Designing a minibinder against the flagellar secretion chaperone FliS

The binder covers a mostly helical face of FliS, a gammaproteobacterial chaperone for flagellin. Nonpolar side chains fill much of this surface, with charged and polar residues around them. The binder has 66 residues in three helices. All structures and effects described here come from a structure prediction model, and no binding has been measured.

Target sequence: MVRGVAAYKKVGNQSAAEFASPHRLIQMLLEGALEKMVIAKGLMERNDIQGKGENISWAIRIIGGLQASLDGDKGGEVAETLGSLYTFVVEHLAKANADNDTKKIDECITIIRNIKEGWDGISEEAEKLNNQQAQGAE

Starting binder: DKEKEFFKQLNDYKLALFALIKAKKENGGNSPEVKKALKEFVEDQKKFNEAREDFGPEEFTEKFLQ

Co-folded model of the target and the binder:
Amino acid sequence: MVRGVAAYKKVGNQSAAEFASPHRLIQMLLEGALEKMVIAKGLMERNDIQGKGENISWAIRIIGGLQASLDGDKGGEVAETLGSLYTFVVEHLAKANADNDTKKIDECITIIRNIKEGWDGISEEAEKLNNQQAQGAE
Amino acid sequence: DKEKEFFKQLNDYKLALFALIKAKKENGGNSPEVKKALKEFVEDQKKFNEAREDFGPEEFTEKFLQ
């Protein structure tokens, strides 16, 4: 009986990603990166070298994905600023991992949280536009 | 590769959304700038929806949201 609820939660998570707006998908990625950084900080404090390395690598992979197409000539000042912040975070996380330095992780968490706060601030407009697309508004 | 294309289109969507919101703030809802930004946003949203057909929610969740 209770085990059926756990199976529905797994299907619900996949369904949430399937039906998420692109705006919500970016929120989920930022939330995931933050979660991995927080976990890595705690594991670093417990001297779990393998565990913190795995979680830092996971966060770098997420942020690297968000960084990938922001490099180059596209997108103006916003793209340049976001690209620089993501590049710094990836490099800073790698240094935090090598140095076992929780302060560097905290600095990265602050940067990503600030980016997420700005992204969350436009969620209402983004969801309106997503719904207009579904109703054939071109 | 389909993961790389997924992120390219997701990031293009992000930039198009910022441009549209900026255009609305600076120029008003009926301006040529907003109409151009809206057209680009709609095109980028469509391209992303096509890209996520190839890199689906099971793979996305497994790789990035465990």

Swaps are always in the binder. Each variant is built on and compared with the current lead, which at first is the starting binder.

Variant 1. Leu10Ile + Tyr13Phe alters two residues of helix 1: Leu10 rests on target Pro22 and Ile26, and Tyr13 on target Pro22, His23 and Trp119. Once these swaps are made, the binder is predicted to grip FliS far more loosely. The model cannot place it with confidence, so contacts offer no explanation, and either the altered branching or the missing hydroxyl could be responsible.

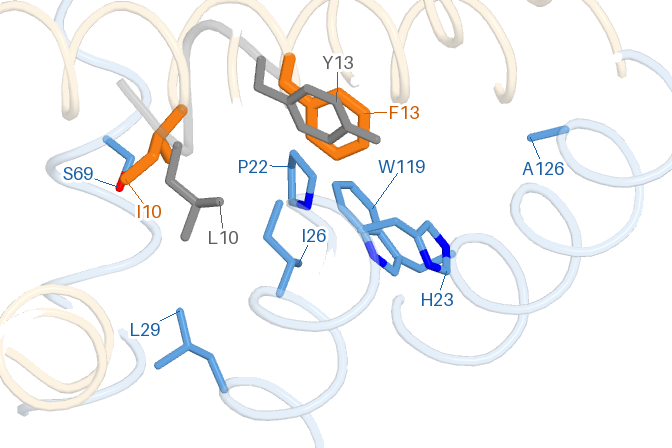
Leu10Ile + Tyr13Phe near target Pro22, His23, Ile26 and Trp119, with old side chains in gray, new ones in orange and target residues in blue. Throughout, dashed lines are the polar contacts of just the one model drawn; the text counts only contacts that most of the models share.

Variant 2. Lys8Arg + Pro57Ile replaces a helix 1 lysine lying against target Ser69 and a helix 3 proline against target Ala17 and Glu18. The modelled result is likely a much poorer binder than the current lead. Both new residues keep the old partners, and Ile57 adds target Gln14, so the contacts do not account for the drop.

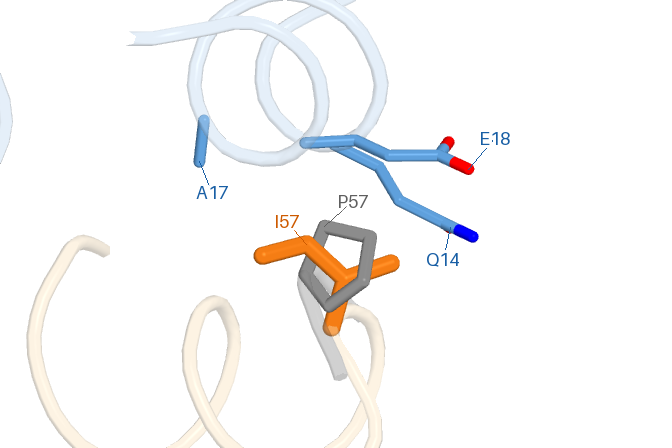
Pro57Ile with target Gln14, Ala17 and Glu18.

Variant 3. Lys24Met + Phe41Tyr changes Lys24, which forms a salt bridge with target Glu125, and Phe41 of helix 2, which covers target Leu129. In our computational screen, the pair is predicted to weaken binding greatly. Met24 lies against Leu129, while Tyr41 only grazes target Asn130. Losing the charge pair is a plausible cause, though the ring's lost packing may also contribute.

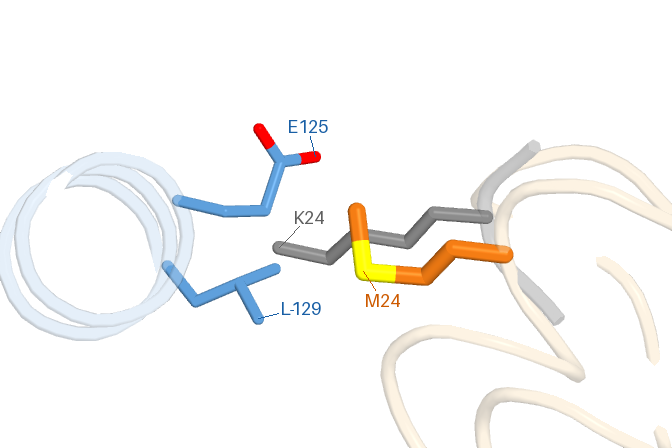
Lys24Met with target Glu125 and Leu129.

Variant 4. Leu38Val + Thr61Asn involves the fringe of the interface, where Leu38 brushes target Leu129 and Thr61 brushes target Asn13, Gln14 and Ala17. It seems from the model that this variant binds much less strongly. Val38 has no lasting contact, and Asn61 skims target Ser15 and Ala17. Such small changes explain little, although valine favors helices less than leucine and might unsettle the binder itself.

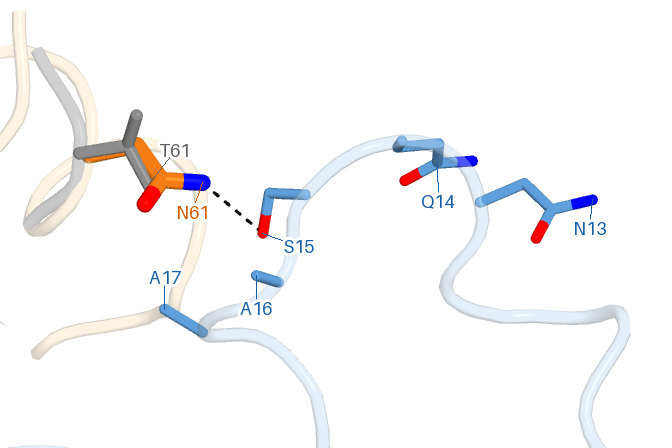
Thr61Asn beside target residues Asn13 through Ala17.

Variant 5. Asn11Gln + Lys14Met sits in helix 1, where Asn11 hydrogen-bonds to the backbone of target Gly65 and Leu66, and Lys14 lies against target Ile26, Leu82 and Trp119. In silico, the pair should lower affinity sharply. Met14 keeps the lysine's partners. Gln11 spreads onto target Ser69 and Leu70 and loses the bond to Gly65, suggesting that the longer amide fits this stretch of backbone less well.

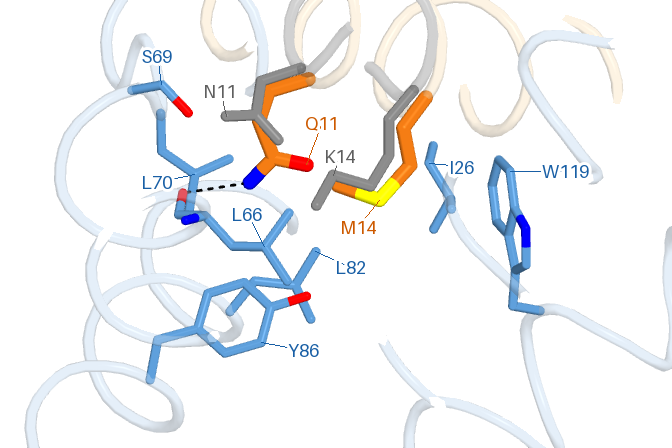
Asn11Gln + Lys14Met among target Ile26, Leu66, Ser69, Leu70, Leu82 and Trp119.

Variant 6. Phe48Val + Phe60Trp changes two rings that share target Leu25; Phe48 also meets target Pro22, and Phe60 target Ala17 and Leu29. With both swaps in place, the predicted grip is far looser. Val48 reaches only Pro22, Trp60 keeps the old partners, and binder Gln45 loses target Asn130 and Gln133. Shrinking one ring while enlarging the other may shift how the helices sit.

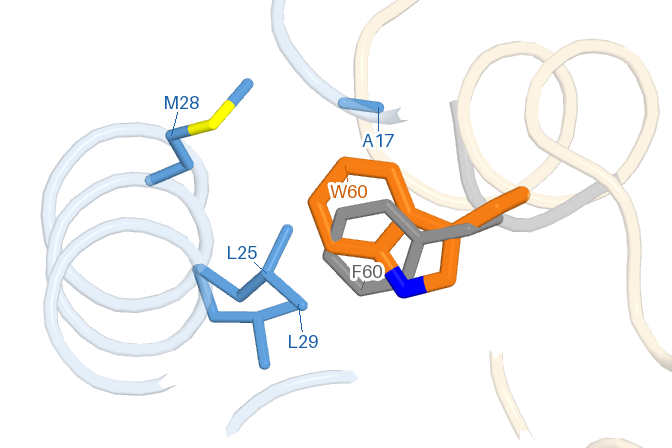
Phe60Trp with target Ala17, Leu25, Met28 and Leu29.

Variant 7. Lys14Tyr + Phe41Ile replaces the lysine against target Ile26, Leu82 and Trp119 and the ring on target Leu129. The prediction is a much poorer binder than the current lead. Both positions retain their partners, but binder Tyr13 loses Trp119. A rigid ring at 14 may crowd its neighbor, or isoleucine may cover Leu129 less well.

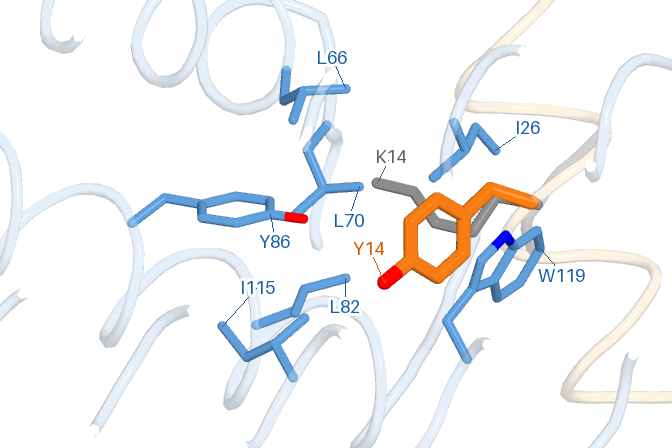
Lys14Tyr among target Ile26, Leu66, Leu82, Tyr86 and Trp119.

Variant 8. Tyr13Asp + Gln66Phe alters the ring against target Pro22, His23 and Trp119 and the binder's last residue, which touches target Trp58 and makes a backbone hydrogen bond with target Lys36. Our screen predicts greatly weakened binding. No reliable placement emerges. Putting a small charged group on a largely nonpolar patch is a likely cost, though the two swaps cannot be separated.

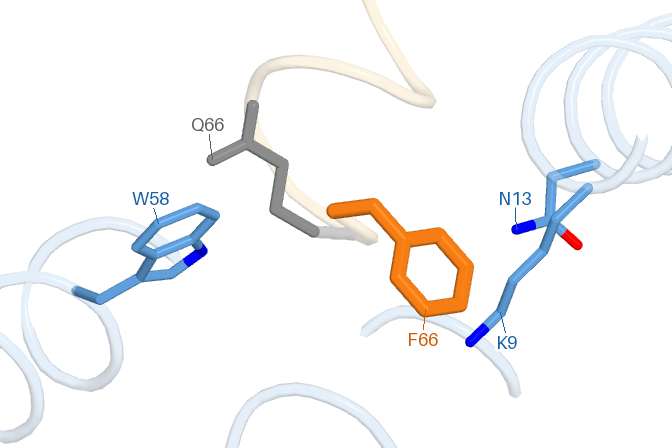
Gln66Phe near target Lys9, Asn13 and Trp58.

Variant 9. Lys14Met + Pro57Met replaces the lysine against target Ile26, Leu82 and Trp119 and the proline against target Ala17 and Glu18. In the model, this variant appears to bind more strongly, and it becomes the current lead. Met14 holds the same nonpolar partners without bringing a charge among them, and Met57 extends to target Leu25; either could help. Since Met14 also appears in variant 5, Gln11 becomes the likelier cause of that loss.

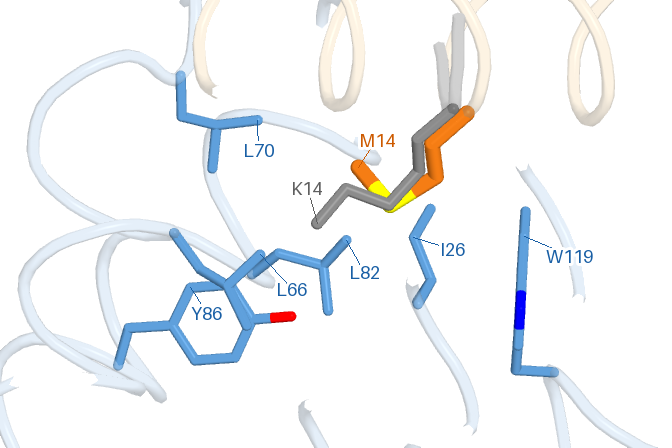
Lys14Met among target Ile26, Leu66, Leu70, Leu82, Tyr86 and Trp119.

Variant 10. Leu15Asn + Phe48Met changes Leu15, which nestles against target Leu70, Gly75, Val78 and Ala79, and Phe48, on target Pro22 and Leu25. In silico, these swaps should lower affinity. The polar Asn15 only skims its patch, and Met48, like valine before it, misses Leu25. Reduced nonpolar packing at either site could explain the decline.

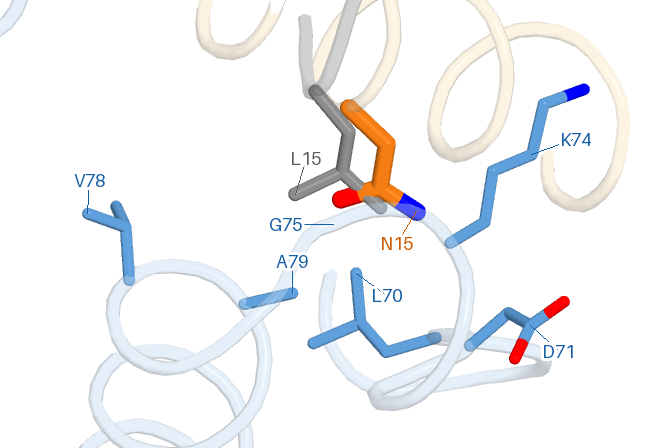
Leu15Asn with target Leu70, Lys74, Gly75, Val78 and Ala79.

Variant 11. Phe18Ile + Val42Glu replaces a helix 1 ring against target Val78, Trp119 and Ile122 and a helix 2 valine with no stable target contact. Once they are made, the binder is expected to grip more tightly, and both swaps carry into the new lead. Ile18 keeps Val78 and Trp119 but gives up Ile122, and Glu42 stays clear of FliS. The contacts show no obvious gain; a smaller residue at 18 may seat more easily, or glutamate may suit helix 2 better.

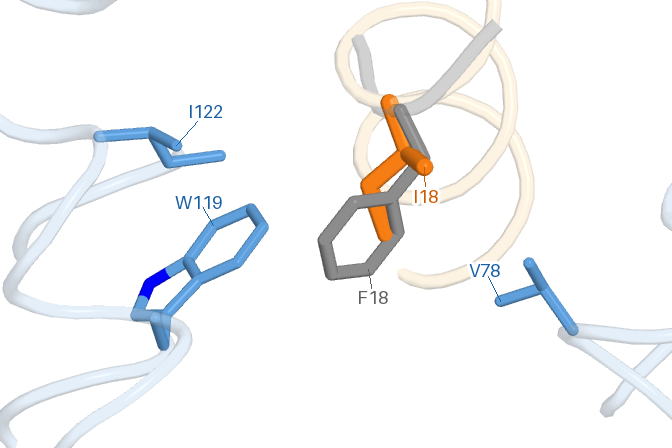
Phe18Ile with target Val78, Trp119 and Ile122.

Variant 12. Phe7Trp + Ile21Val alters Phe7, which in the current lead lies on target Gly65 and Leu66, and Ile21, on target Ile122 and Glu125. The modelled binder is likely on par with the lead, which stays. Trp7 adds target Leu29, but binder Phe64 loses it, and Val21 no longer reaches Glu125. Gains and losses may cancel.

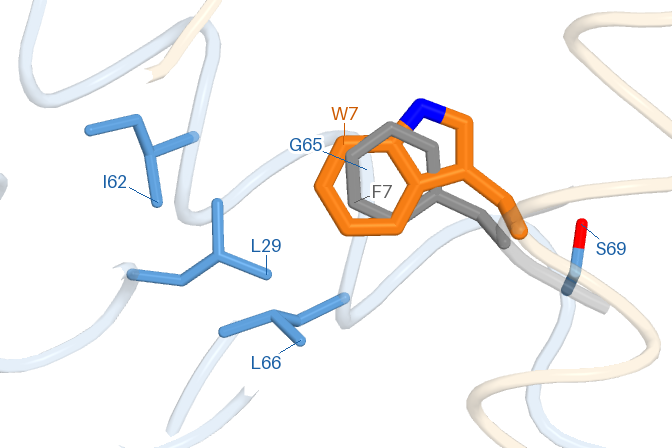
Phe7Trp with target Leu29, Ile62, Gly65, Leu66 and Ser69.

Variant 13. Met14Gly + Leu65Arg changes the methionine against target Ile26, Leu82 and Trp119 and the helix 3 leucine on target Met28. In our computational screen, the pair is predicted to weaken binding severely. Gly14 makes only glancing contact, and Arg65 lies against target Asn13 instead. Both nonpolar contacts are largely lost, and glycine may also loosen helix 1.

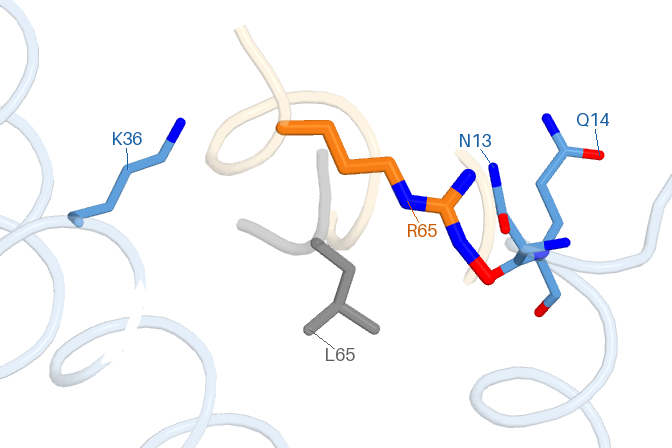
Leu65Arg near target Asn13, Gln14 and Lys36, with the old binder laid onto the new pose.

Variant 14. Phe41Tyr + Lys63Arg replaces the ring on target Leu129 and a helix 3 lysine with a backbone hydrogen bond to target Arg61. The variant seems, by prediction, to bind about as strongly as the current lead, and is not kept. Both contacts persist. Tyrosine appears tolerable at 41 here, which points toward Lys24Met as the trouble in variant 3, although the parent designs differ.

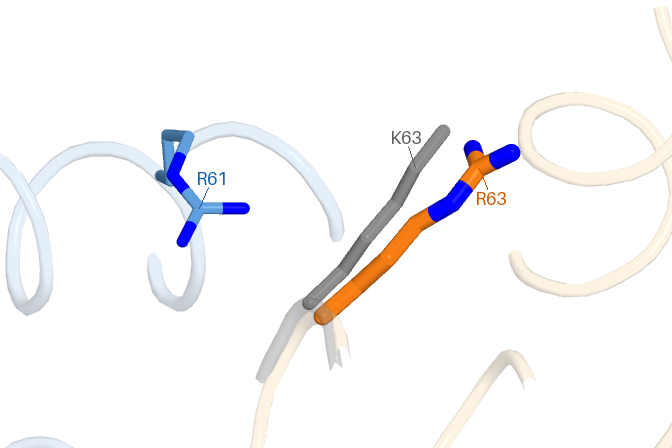
Lys63Arg with target Arg61.

Variant 15. Arg52Lys + Lys63Arg changes Arg52 of helix 2, which hydrogen-bonds to the backbone of target Glu18 and Ala20, and Lys63, with its backbone bond to target Arg61. In silico, the pair should raise affinity, and this variant becomes the current lead. Lys52 adds a bond to the backbone of target Ala17 and lies against Glu18 and Leu25, while Arg63 keeps the old contact. The compact amine may fit among these carbonyls better than arginine's broad tip, though Lys52 is never tested alone.

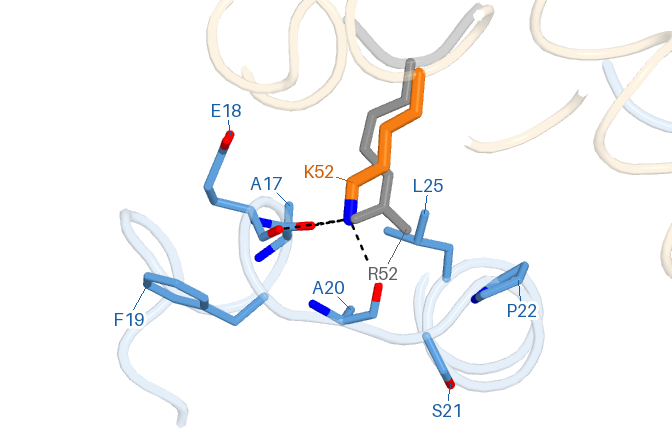
Arg52Lys with target Ala17, Glu18, Ala20 and Leu25.

Variant 16. Phe7Trp + Asn49Gln alters Phe7, now on target Leu29, Gly65 and Leu66, and Asn49, which brushes target Gln133. With these swaps, the computed grip is about as tight as before, so the lead stands. Trp7 has the same partners, and Gln49 makes no lasting contact. The larger ring apparently fits but adds little.

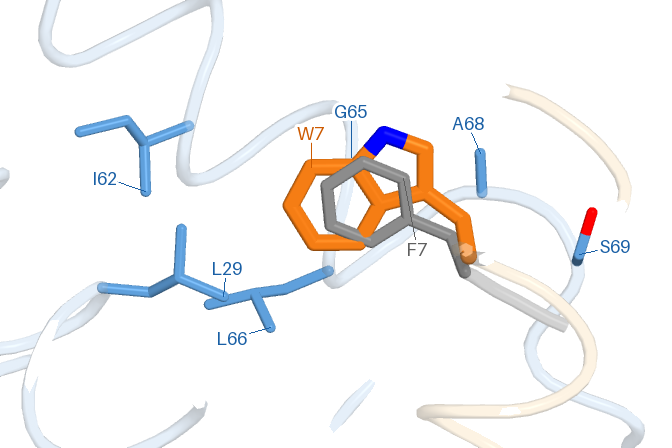
Phe7Trp with target Leu29, Gly65, Leu66, Ala68 and Ser69.

Variant 17. Phe7Asp + Phe41Val replaces the ring on target Leu29, Gly65 and Leu66 and the ring on target Leu129. The prediction is a far poorer binder than the current lead. Asp7 merely grazes target Ser69, Val41 hardly reaches Leu129, and binder Leu20 loses Leu129 too. Short side chains probably leave both nonpolar patches poorly covered.

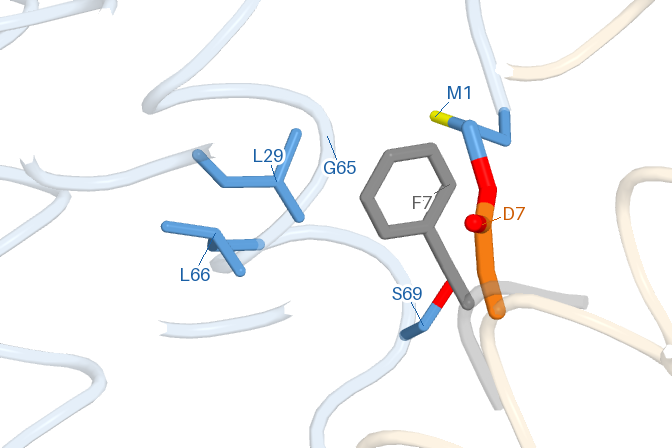
Phe7Asp near target Leu29, Gly65, Leu66 and Ser69.

Variant 18. Met57Pro + Phe64Tyr changes Met57, against target Ala17, Glu18 and Leu25, and Phe64, which lies on target Leu29, Arg61 and Ile62 and makes a backbone hydrogen bond with target Trp58. Our screen predicts much weaker binding. Pro57 gives up Leu25, and binder Phe60 loses Ala17, while Tyr64 keeps the old partners. The shorter reach at 57 may be responsible, as may a hydroxyl in mostly nonpolar surroundings at 64.

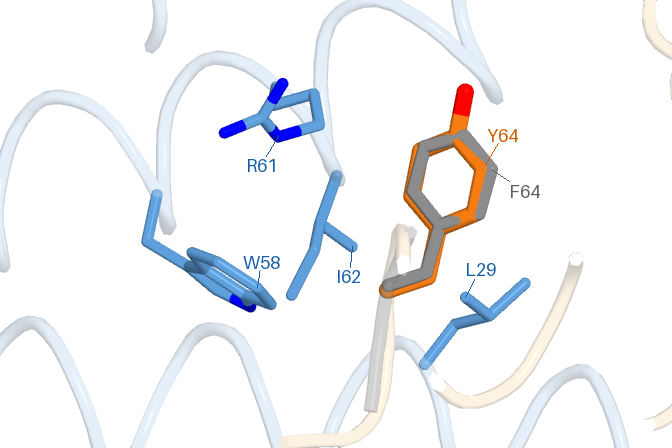
Phe64Tyr with target Leu29, Trp58, Arg61 and Ile62.

The best design overall is variant 15, carrying Lys14Met + Phe18Ile + Val42Glu + Arg52Lys + Pro57Met + Lys63Arg. It is predicted to bind far better than the starting binder, and its modelled interface is confident.

Final binder: DKEKEFFKQLNDYMLALIALIKAKKENGGNSPEVKKALKEFEEDQKKFNEAKEDFGMEEFTERFLQ

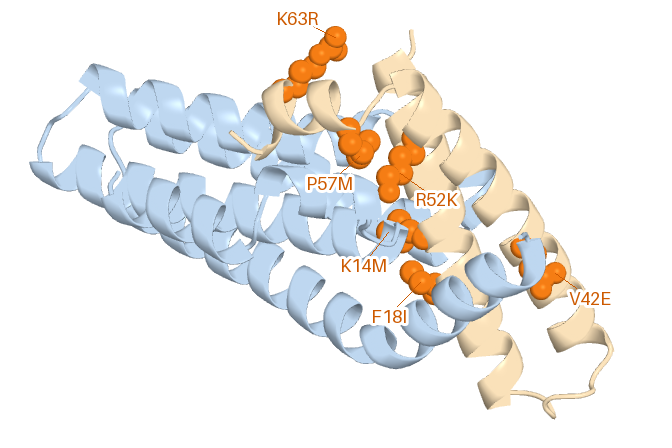
The whole final complex, with the target in pale blue, the binder in pale orange and the side chains that differ from the start as orange spheres.

The predictions favor a nonpolar face on binder helix 1: an aromatic ring at 7 for target Leu29, Gly65 and Leu66, then Leu10, Tyr13, Met14, Leu15 and Ile18 across target Pro22, Ile26, Val78, Leu82 and Trp119. On helices 2 and 3, they favor a ring at 41 over target Leu129, with Phe48, Met57, Phe60 and Phe64 covering target Leu25 and Leu29. The preferred polar contacts are Asn11 and Lys52 to the target's backbone and Lys24 to target Glu125.

Because the swaps come in pairs, these single-position preferences remain inferences. The predictions argue against small or polar replacements on the nonpolar patches, lengthening Asn11 and removing the charge at 24. They also discourage assuming that a conservative swap is safe, since several variants that keep their partners still fare far worse in the model.